# Fitting a nanobody to a CARDB domain

The target is a CARDB domain-containing protein from Methanosarcina, possibly a single domain of it. Its site is a surface of strands and flanking loops, with hydrophobic side chains beside acidic ones.

Target sequence: MTPDEGEYSSVSVEDIEVKSLSEEYSTPSSEGKGDVLNVTACIINADKADSSALLILFELKNTDSSEPSSSREVATKNVELDSIKGRSMLYQSVQLTVPGPGTYDIDVFVSEEGKTPSTGLGMVFLVGEEGEVGTF

Starting nanobody: EVQLVESGGGLVQPGRSLTLSCAASGFTTSSYIMGWYRQAPGKQRELVAAIAGSVTYYADSVKGRFTISRDNAKNSIYLQMNSLRPEDTALYYCAAIEKRGPDSYYYWGQGTQVTVSS

Folding the sequences together gives this model.
Amino acid sequence: MTPDEGEYSSVSVEDIEVKSLSEEYSTPSSEGKGDVLNVTACIINADKADSSALLILFELKNTDSSEPSSSREVATKNVELDSIKGRSMLYQSVQLTVPGPGTYDIDVFVSEEGKTPSTGLGMVFLVGEEGEVGTF
Amino acid sequence: EVQLVESGGGLVQPGRSLTLSCAASGFTTSSYIMGWYRQAPGKQRELVAAIAGSVTYYADSVKGRFTISRDNAKNSIYLQMNSLRPEDTALYYCAAIEKRGPDSYYYWGQGTQVTVSS
Repeated sequence: MTPDEGEYSSVSVEDIEVKSLSEEYSTPSSEGKGDVLNVTACIINADKADSSALLILFELKNTDSSEPSSSREVATKNVELDSIKGRSMLYQSVQLTVPGPGTYDIDVFVSEEGKTPSTGLGMVFLVGEEGEVGTF
Repeated sequence: EVQLVESGGGLVQPGRSLTLSCAASGFTTSSYIMGWYRQAPGKQRELVAAIAGSVTYYADSVKGRFTISRDNAKNSIYLQMNSLRPEDTALYYCAAIEKRGPDSYYYWGQGTQVTVSS
């Protein structure tokens, strides 16, 4: 199947924020909260018209945990939306679980029905021994 | 444009200490995940320690013996290696991890050799 040559979507991912639940609660992660991350994507519709139906894909990968390390899928979540109003933003959050400390990346893609999607957005982050998230 | 230059490797006896340094140019280390990796002969490269902001990570094999740190004034990171063992013998690399869009990219130094010999 070849890629669709349809009109490009004006809906895109503008930002990603990753927080651990331990940071959110200000408690030590040793109580079992450091393995769950709250990932929030800022999705913008730059067009004047409301968007068509959307699918938001969150992909979490382990970037490096050992010598044979390579990016590999750790978790995924899909979120379906009916529409984002024209010239508007939406903040969409999901919770994703990491298996432990290490380096990770998160990619977020948005697809608009009947349109060619934008590239998506990603970021890398470090999860420490107590589940704390190191970013920039 | 980005360069990472490691130094401080050498030959030491078991139980001794070394400090590795990594000087960065072309970027600010505080804006990246920085790490130390090592590769022993016949083995794959492995992550030893990483730092992002105030958060650190250590491989189980080095916890309690190695400490990663960053000096923003010198745009450098360090690896303090205490209680060295023969199995720590490896080529040690400094790395910076960048993500733009869906792809991860690593910047690597040339490596500095650490040899621990009894």

Every structure and outcome here comes from computational prediction, not measurement. Numbering runs sequentially along each chain, without an antibody scheme. Each candidate edits the current lead, initially the starting nanobody, and is compared with it.

## CDR2 and the CDR3 loop

Problem: In CDR2, A52 and V55 rest against target L126 and G134, with V55 also reaching E132. In CDR3, S104 hydrogen-bonds to target D105. Is A52Y/V55K/S104N likely to gain or lose affinity?

Solution: Likely to lose a great deal. The candidate cannot be placed reliably on the target. Larger CDR2 side chains may crowd the surface, but no single edit can be blamed.

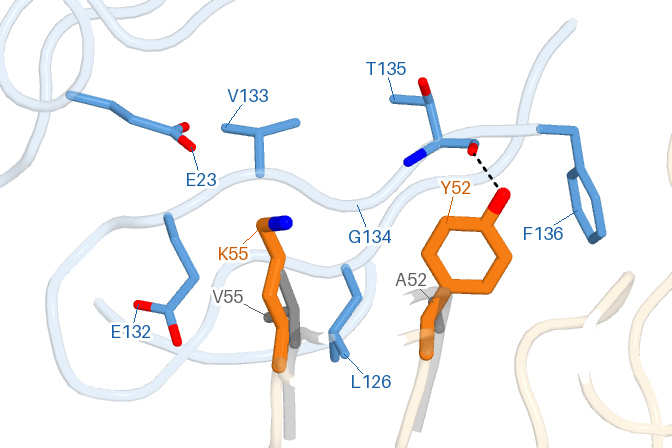
V55K and A52Y near target L126, E132 and G134, with old side chains gray, new ones orange and target residues blue. Throughout, dashed lines are the polar contacts of just the one model drawn; the text goes by what most predictions agree on, which may be fewer bonds.

Problem: P102 in CDR3 touches target F109 and T119. Does P102L bind more tightly than the current lead?

Solution: Yes, far more tightly by prediction, and it becomes the current lead. Leucine meets target D107, F109, G120 and L121. Its longer hydrophobic side chain probably covers this patch better.

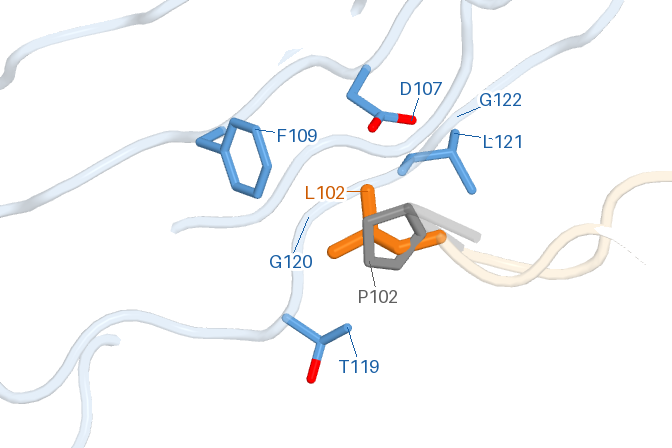
P102L beside target D107, F109, G120 and L121.

Problem: E98 in CDR3 only grazes target V124. Does E98Y retain, exceed or fall short of the current lead's binding?

Solution: It is predicted to retain it, and the lead stands. Tyrosine also just brushes V124, suggesting that this side chain contributes little.

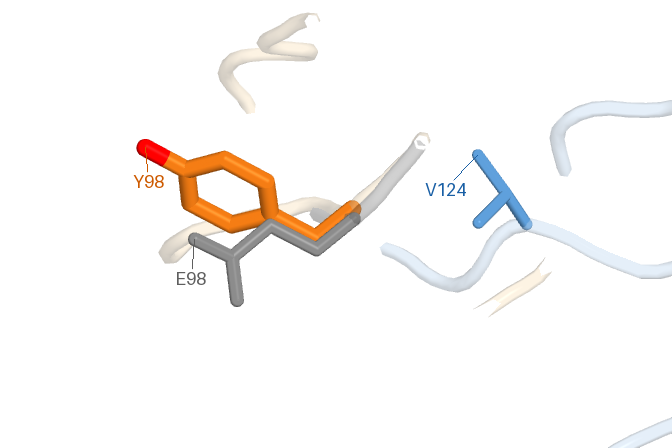
E98Y near target V124.

Problem: L102 lies against target D107, F109, G120 and L121. True or false: L102Q would cost some binding.

Solution: True, predicted binding falls. Glutamine hydrogen-bonds to the backbone of target G120 but loses L121. The bond apparently fails to repay the lost hydrophobic packing.

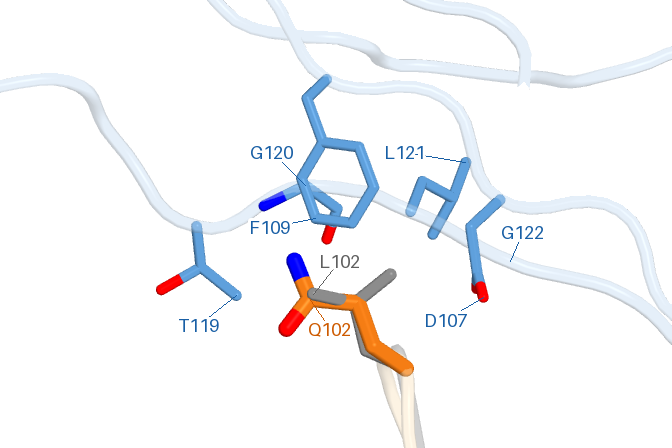
L102Q with target F109, G120 and L121.

Problem: V55 contacts target L126, E132 and G134, G101 shares a backbone hydrogen bond with target G122, and L102 covers the target's F109 patch. Is V55R/G101S/L102S affinity-enhancing, reducing or neutral?

Solution: Strongly affinity-reducing, as computed. No dependable arrangement of the complex emerges, so contacts cannot explain the loss.

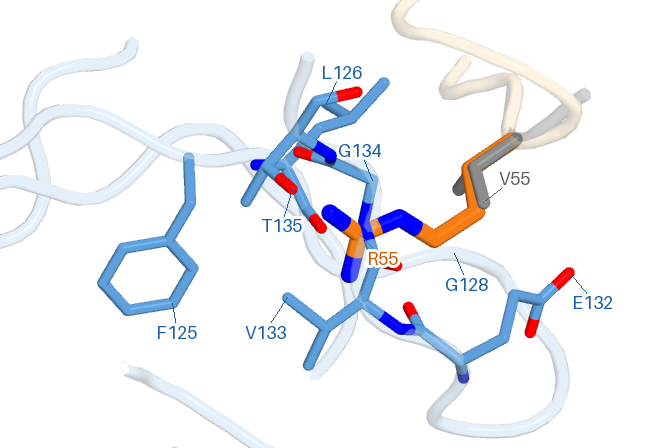
V55R near target L126, E132 and G134, with the candidate laid onto the earlier design's pose.

## CDR1 and the central strands

Problem: Y32 in CDR1 skims target F136, and I97 in CDR3 hardly reaches target V124. What affinity change is expected for Y32Q/I97N?

Solution: A predicted increase, and both edits carry forward. Q32 settles against target F136, while N97 stays marginal. Binder S31 gains a hydrogen bond to the target's V124 backbone, and binder I33 and Q44 pick up target T103 and S66, respectively. The interface may have reseated, though neither edit can be credited alone.

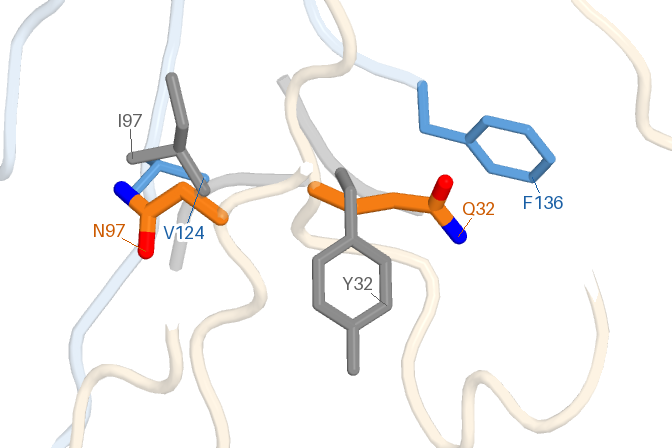
Y32Q/I97N near target V124 and F136, with the old binder laid onto the new pose.

Problem: G53 in CDR2 shares a backbone hydrogen bond with target T135. K99 in CDR3 lies along target G122 to V124 and forms salt bridges with D105 and D107. Assess whether G53S/K99F is likely to gain or lose affinity.

Solution: Likely to lose heavily. F99 preserves the packing but neither salt bridge, and S53 drops the backbone bond. Leaving two aspartates without a positive partner is plausibly costly, though G53S may share the blame.

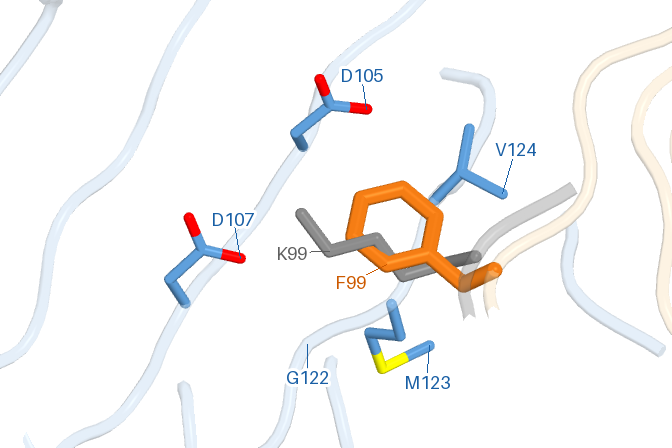
K99F beside target D105, D107 and M123.

Problem: A52 sits against target L126, G134 and T135, and L102 against the target's F109 patch. Does A52T/L102N bind more tightly than the current lead?

Solution: No, it is modelled to bind less tightly. N102 adds hydrogen bonds to target D107 and the G120 and L121 backbones, while binder T52 and G53 lose their hold on target T135. Stripping water from asparagine may offset its new bonds, or threonine may disturb CDR2.

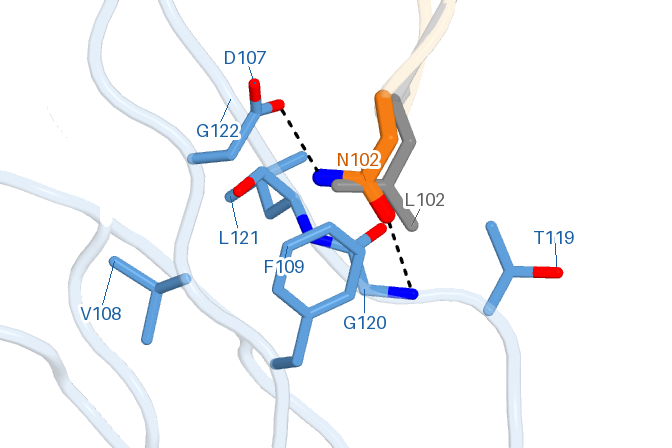
L102N among target D107, F109, G120 and L121.

Problem: S31 touches target M123 and bonds to the V124 backbone. I33 contacts target T103, V124 and F125, and Y57 in CDR2 covers target P101, G102 and L126. Does S31I/I33V/Y57R retain, exceed or fall short of the current lead's binding?

Solution: It is predicted to fall short. R57 gains a salt bridge with target D64, but I31 loses the hydrogen bond and V33 no longer reaches target T103. Such losses may outweigh the new charge pair.

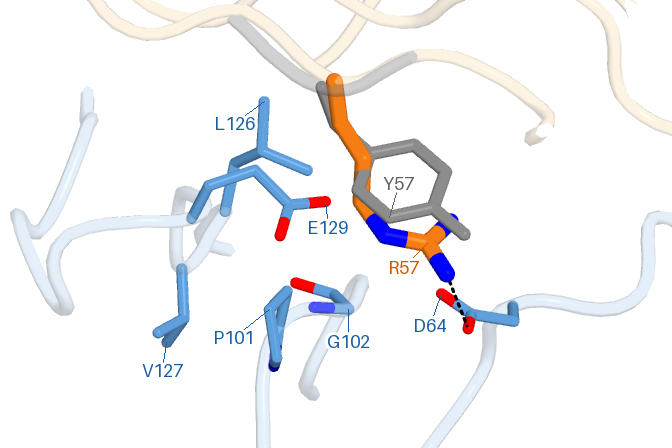
Y57R near target D64, P101, G102 and L126.

Problem: S31 and I33 hold the target strand around V124, while L102 meets target F109. True or false: S31G/I33V/L102F would cost some binding.

Solution: True, and the computed loss is large. G31 has no hydroxyl to bond with the strand, V33 loses target T103, and F102 keeps leucine's partners. A loosened CDR1 is one plausible cause, although the edits are not separated.

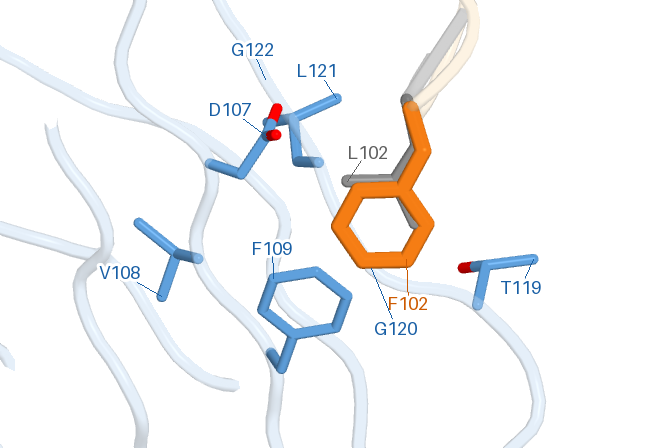
L102F beside target D107, F109 and L121.

## Around target L126 and F136

Problem: Q32 rests on target F136. Categorise Q32L by its effect on affinity.

Solution: Affinity-neutral in the prediction, so Q32 stays. Leucine also lies against F136, suggesting that this contact does not need glutamine's amide.

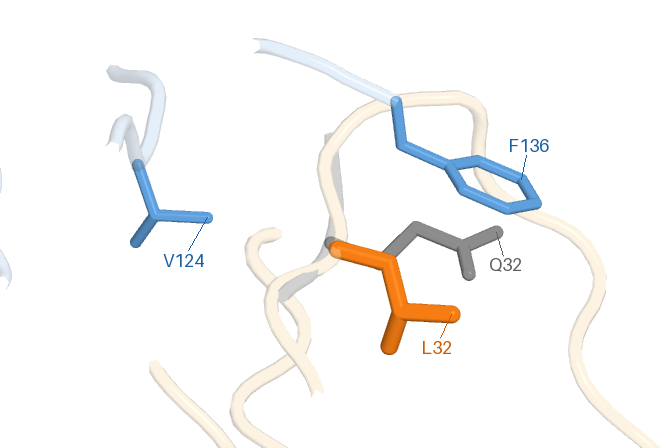
Q32L near target V124 and F136.

Problem: A50 in CDR2 touches target L126. What is the expected affinity change for A50K?

Solution: A decrease is expected. Lysine keeps L126 and adds a salt bridge with target D64 and a hydrogen bond to T103. However, binder framework residues Y37, Q44 and L47 lose interactions with the target's S65 to P68 loop. Accommodating the long side chain probably shifts the framework.

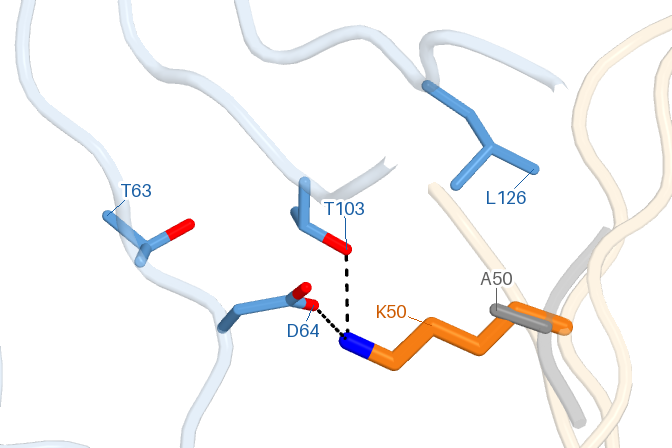
A50K among target D64, T103 and L126.

Problem: Q32 contacts target F136, Y57 covers target P101, G102 and L126, and L102 occupies the target's F109 patch. Is Q32Y/Y57E/L102F likely to gain or lose affinity?

Solution: Likely to lose a lot. Y32 only skims F136, and binder S31 loses its bond to target V124. E57 and F102 keep their predecessors' partners, with E57 adding a hydrogen bond to the target's G102 backbone. Still, glutamate may suit this acidic target poorly.

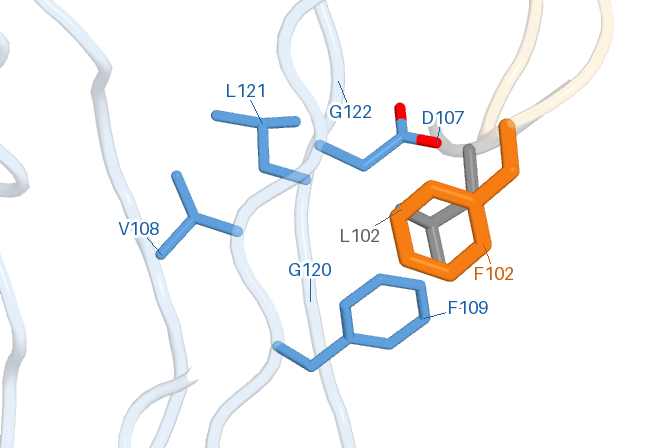
L102F with target D107, F109 and G120.

Problem: Q32 and L102 again start against target F136 and F109, respectively. Does Q32Y/L102F bind more tightly than the current lead?

Solution: No, less tightly by prediction. Y32 again makes scant contact, the S31 bond disappears, and F102 keeps leucine's neighbours. The two edits cannot be disentangled, but the milder loss suggests that Y57E hurts the previous candidate.

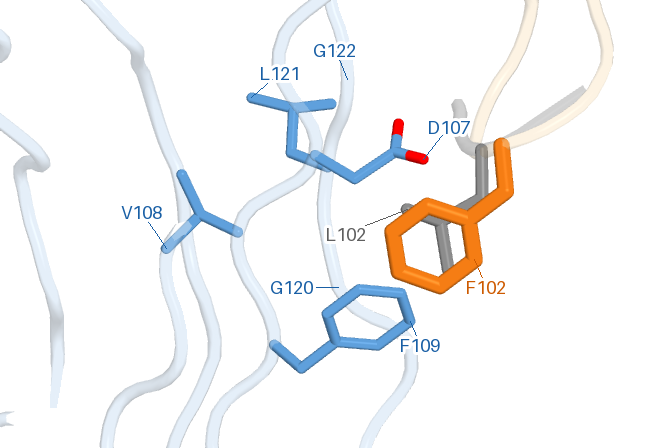
L102F near target F109, G120 and L121.

Problem: In CDR1, S30 and Q32 contact target F136, while S31 touches target M123 and bonds to the V124 backbone. Determine whether S30G/S31T/Q32Y retains, exceeds or falls short of the current lead's binding.

Solution: It is predicted to exceed it, and becomes the current lead. G30 eases away from target F136, T31 keeps serine's interactions, and Y32 both presses against F136 and shares a backbone hydrogen bond with it. Binder I51 and A52 also reach F136, although the G53 and S104 hydrogen bonds are lost. Since tyrosine scarcely engages in earlier candidates, its new neighbours may be helping the loop settle.

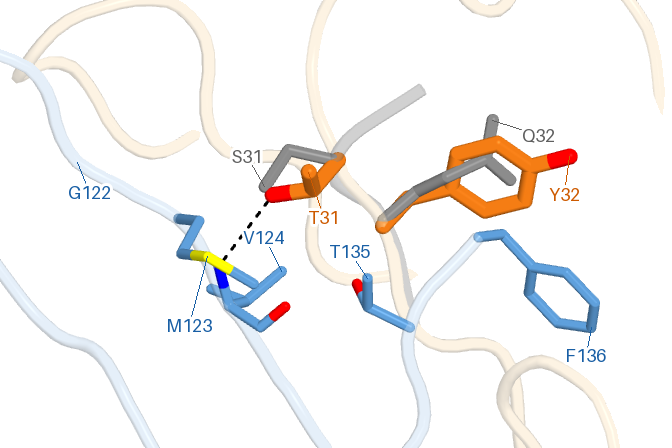
S31T and Q32Y beside target M123, V124 and F136.

## The whole interface

This last candidate is the best overall, with a confidently modelled interface and far better predicted binding than the start. It carries S30G/S31T/I97N/P102L, with position 32 back at tyrosine.

Final nanobody: EVQLVESGGGLVQPGRSLTLSCAASGFTTGTYIMGWYRQAPGKQRELVAAIAGSVTYYADSVKGRFTISRDNAKNSIYLQMNSLRPEDTALYYCAANEKRGLDSYYYWGQGTQVTVSS

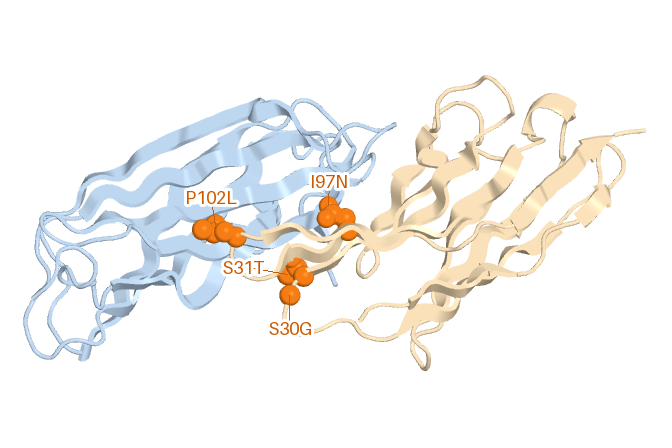
The final complex, with the target pale blue, the binder pale orange and side chains that differ from the start as orange spheres.

The predictions most clearly favor leucine at binder position 102, against target F109 and L121. Proline and glutamine fare worse, as does every combination containing serine, asparagine or phenylalanine there. Nearby, the best design keeps positive K99 paired with target D105 and D107, and G101 bonded to the target's G122 backbone.

In CDR1, grouped edits point to a small hydroxyl side chain at 31 for the target's V124 backbone, and isoleucine at 33. Position 32 can meet target F136 with glutamine, leucine or, alongside G30 and T31, tyrosine. In CDR2, the predictions favor alanine at 50 and tyrosine at 57 around target L126 and, less certainly, compact nonpolar residues at 52 and 55.

They disfavor crowding or charging those CDR2 positions, and trading hydrophobic packing for polar contacts. On this surface, an extra hydrogen bond or salt bridge often accompanies weaker predicted binding.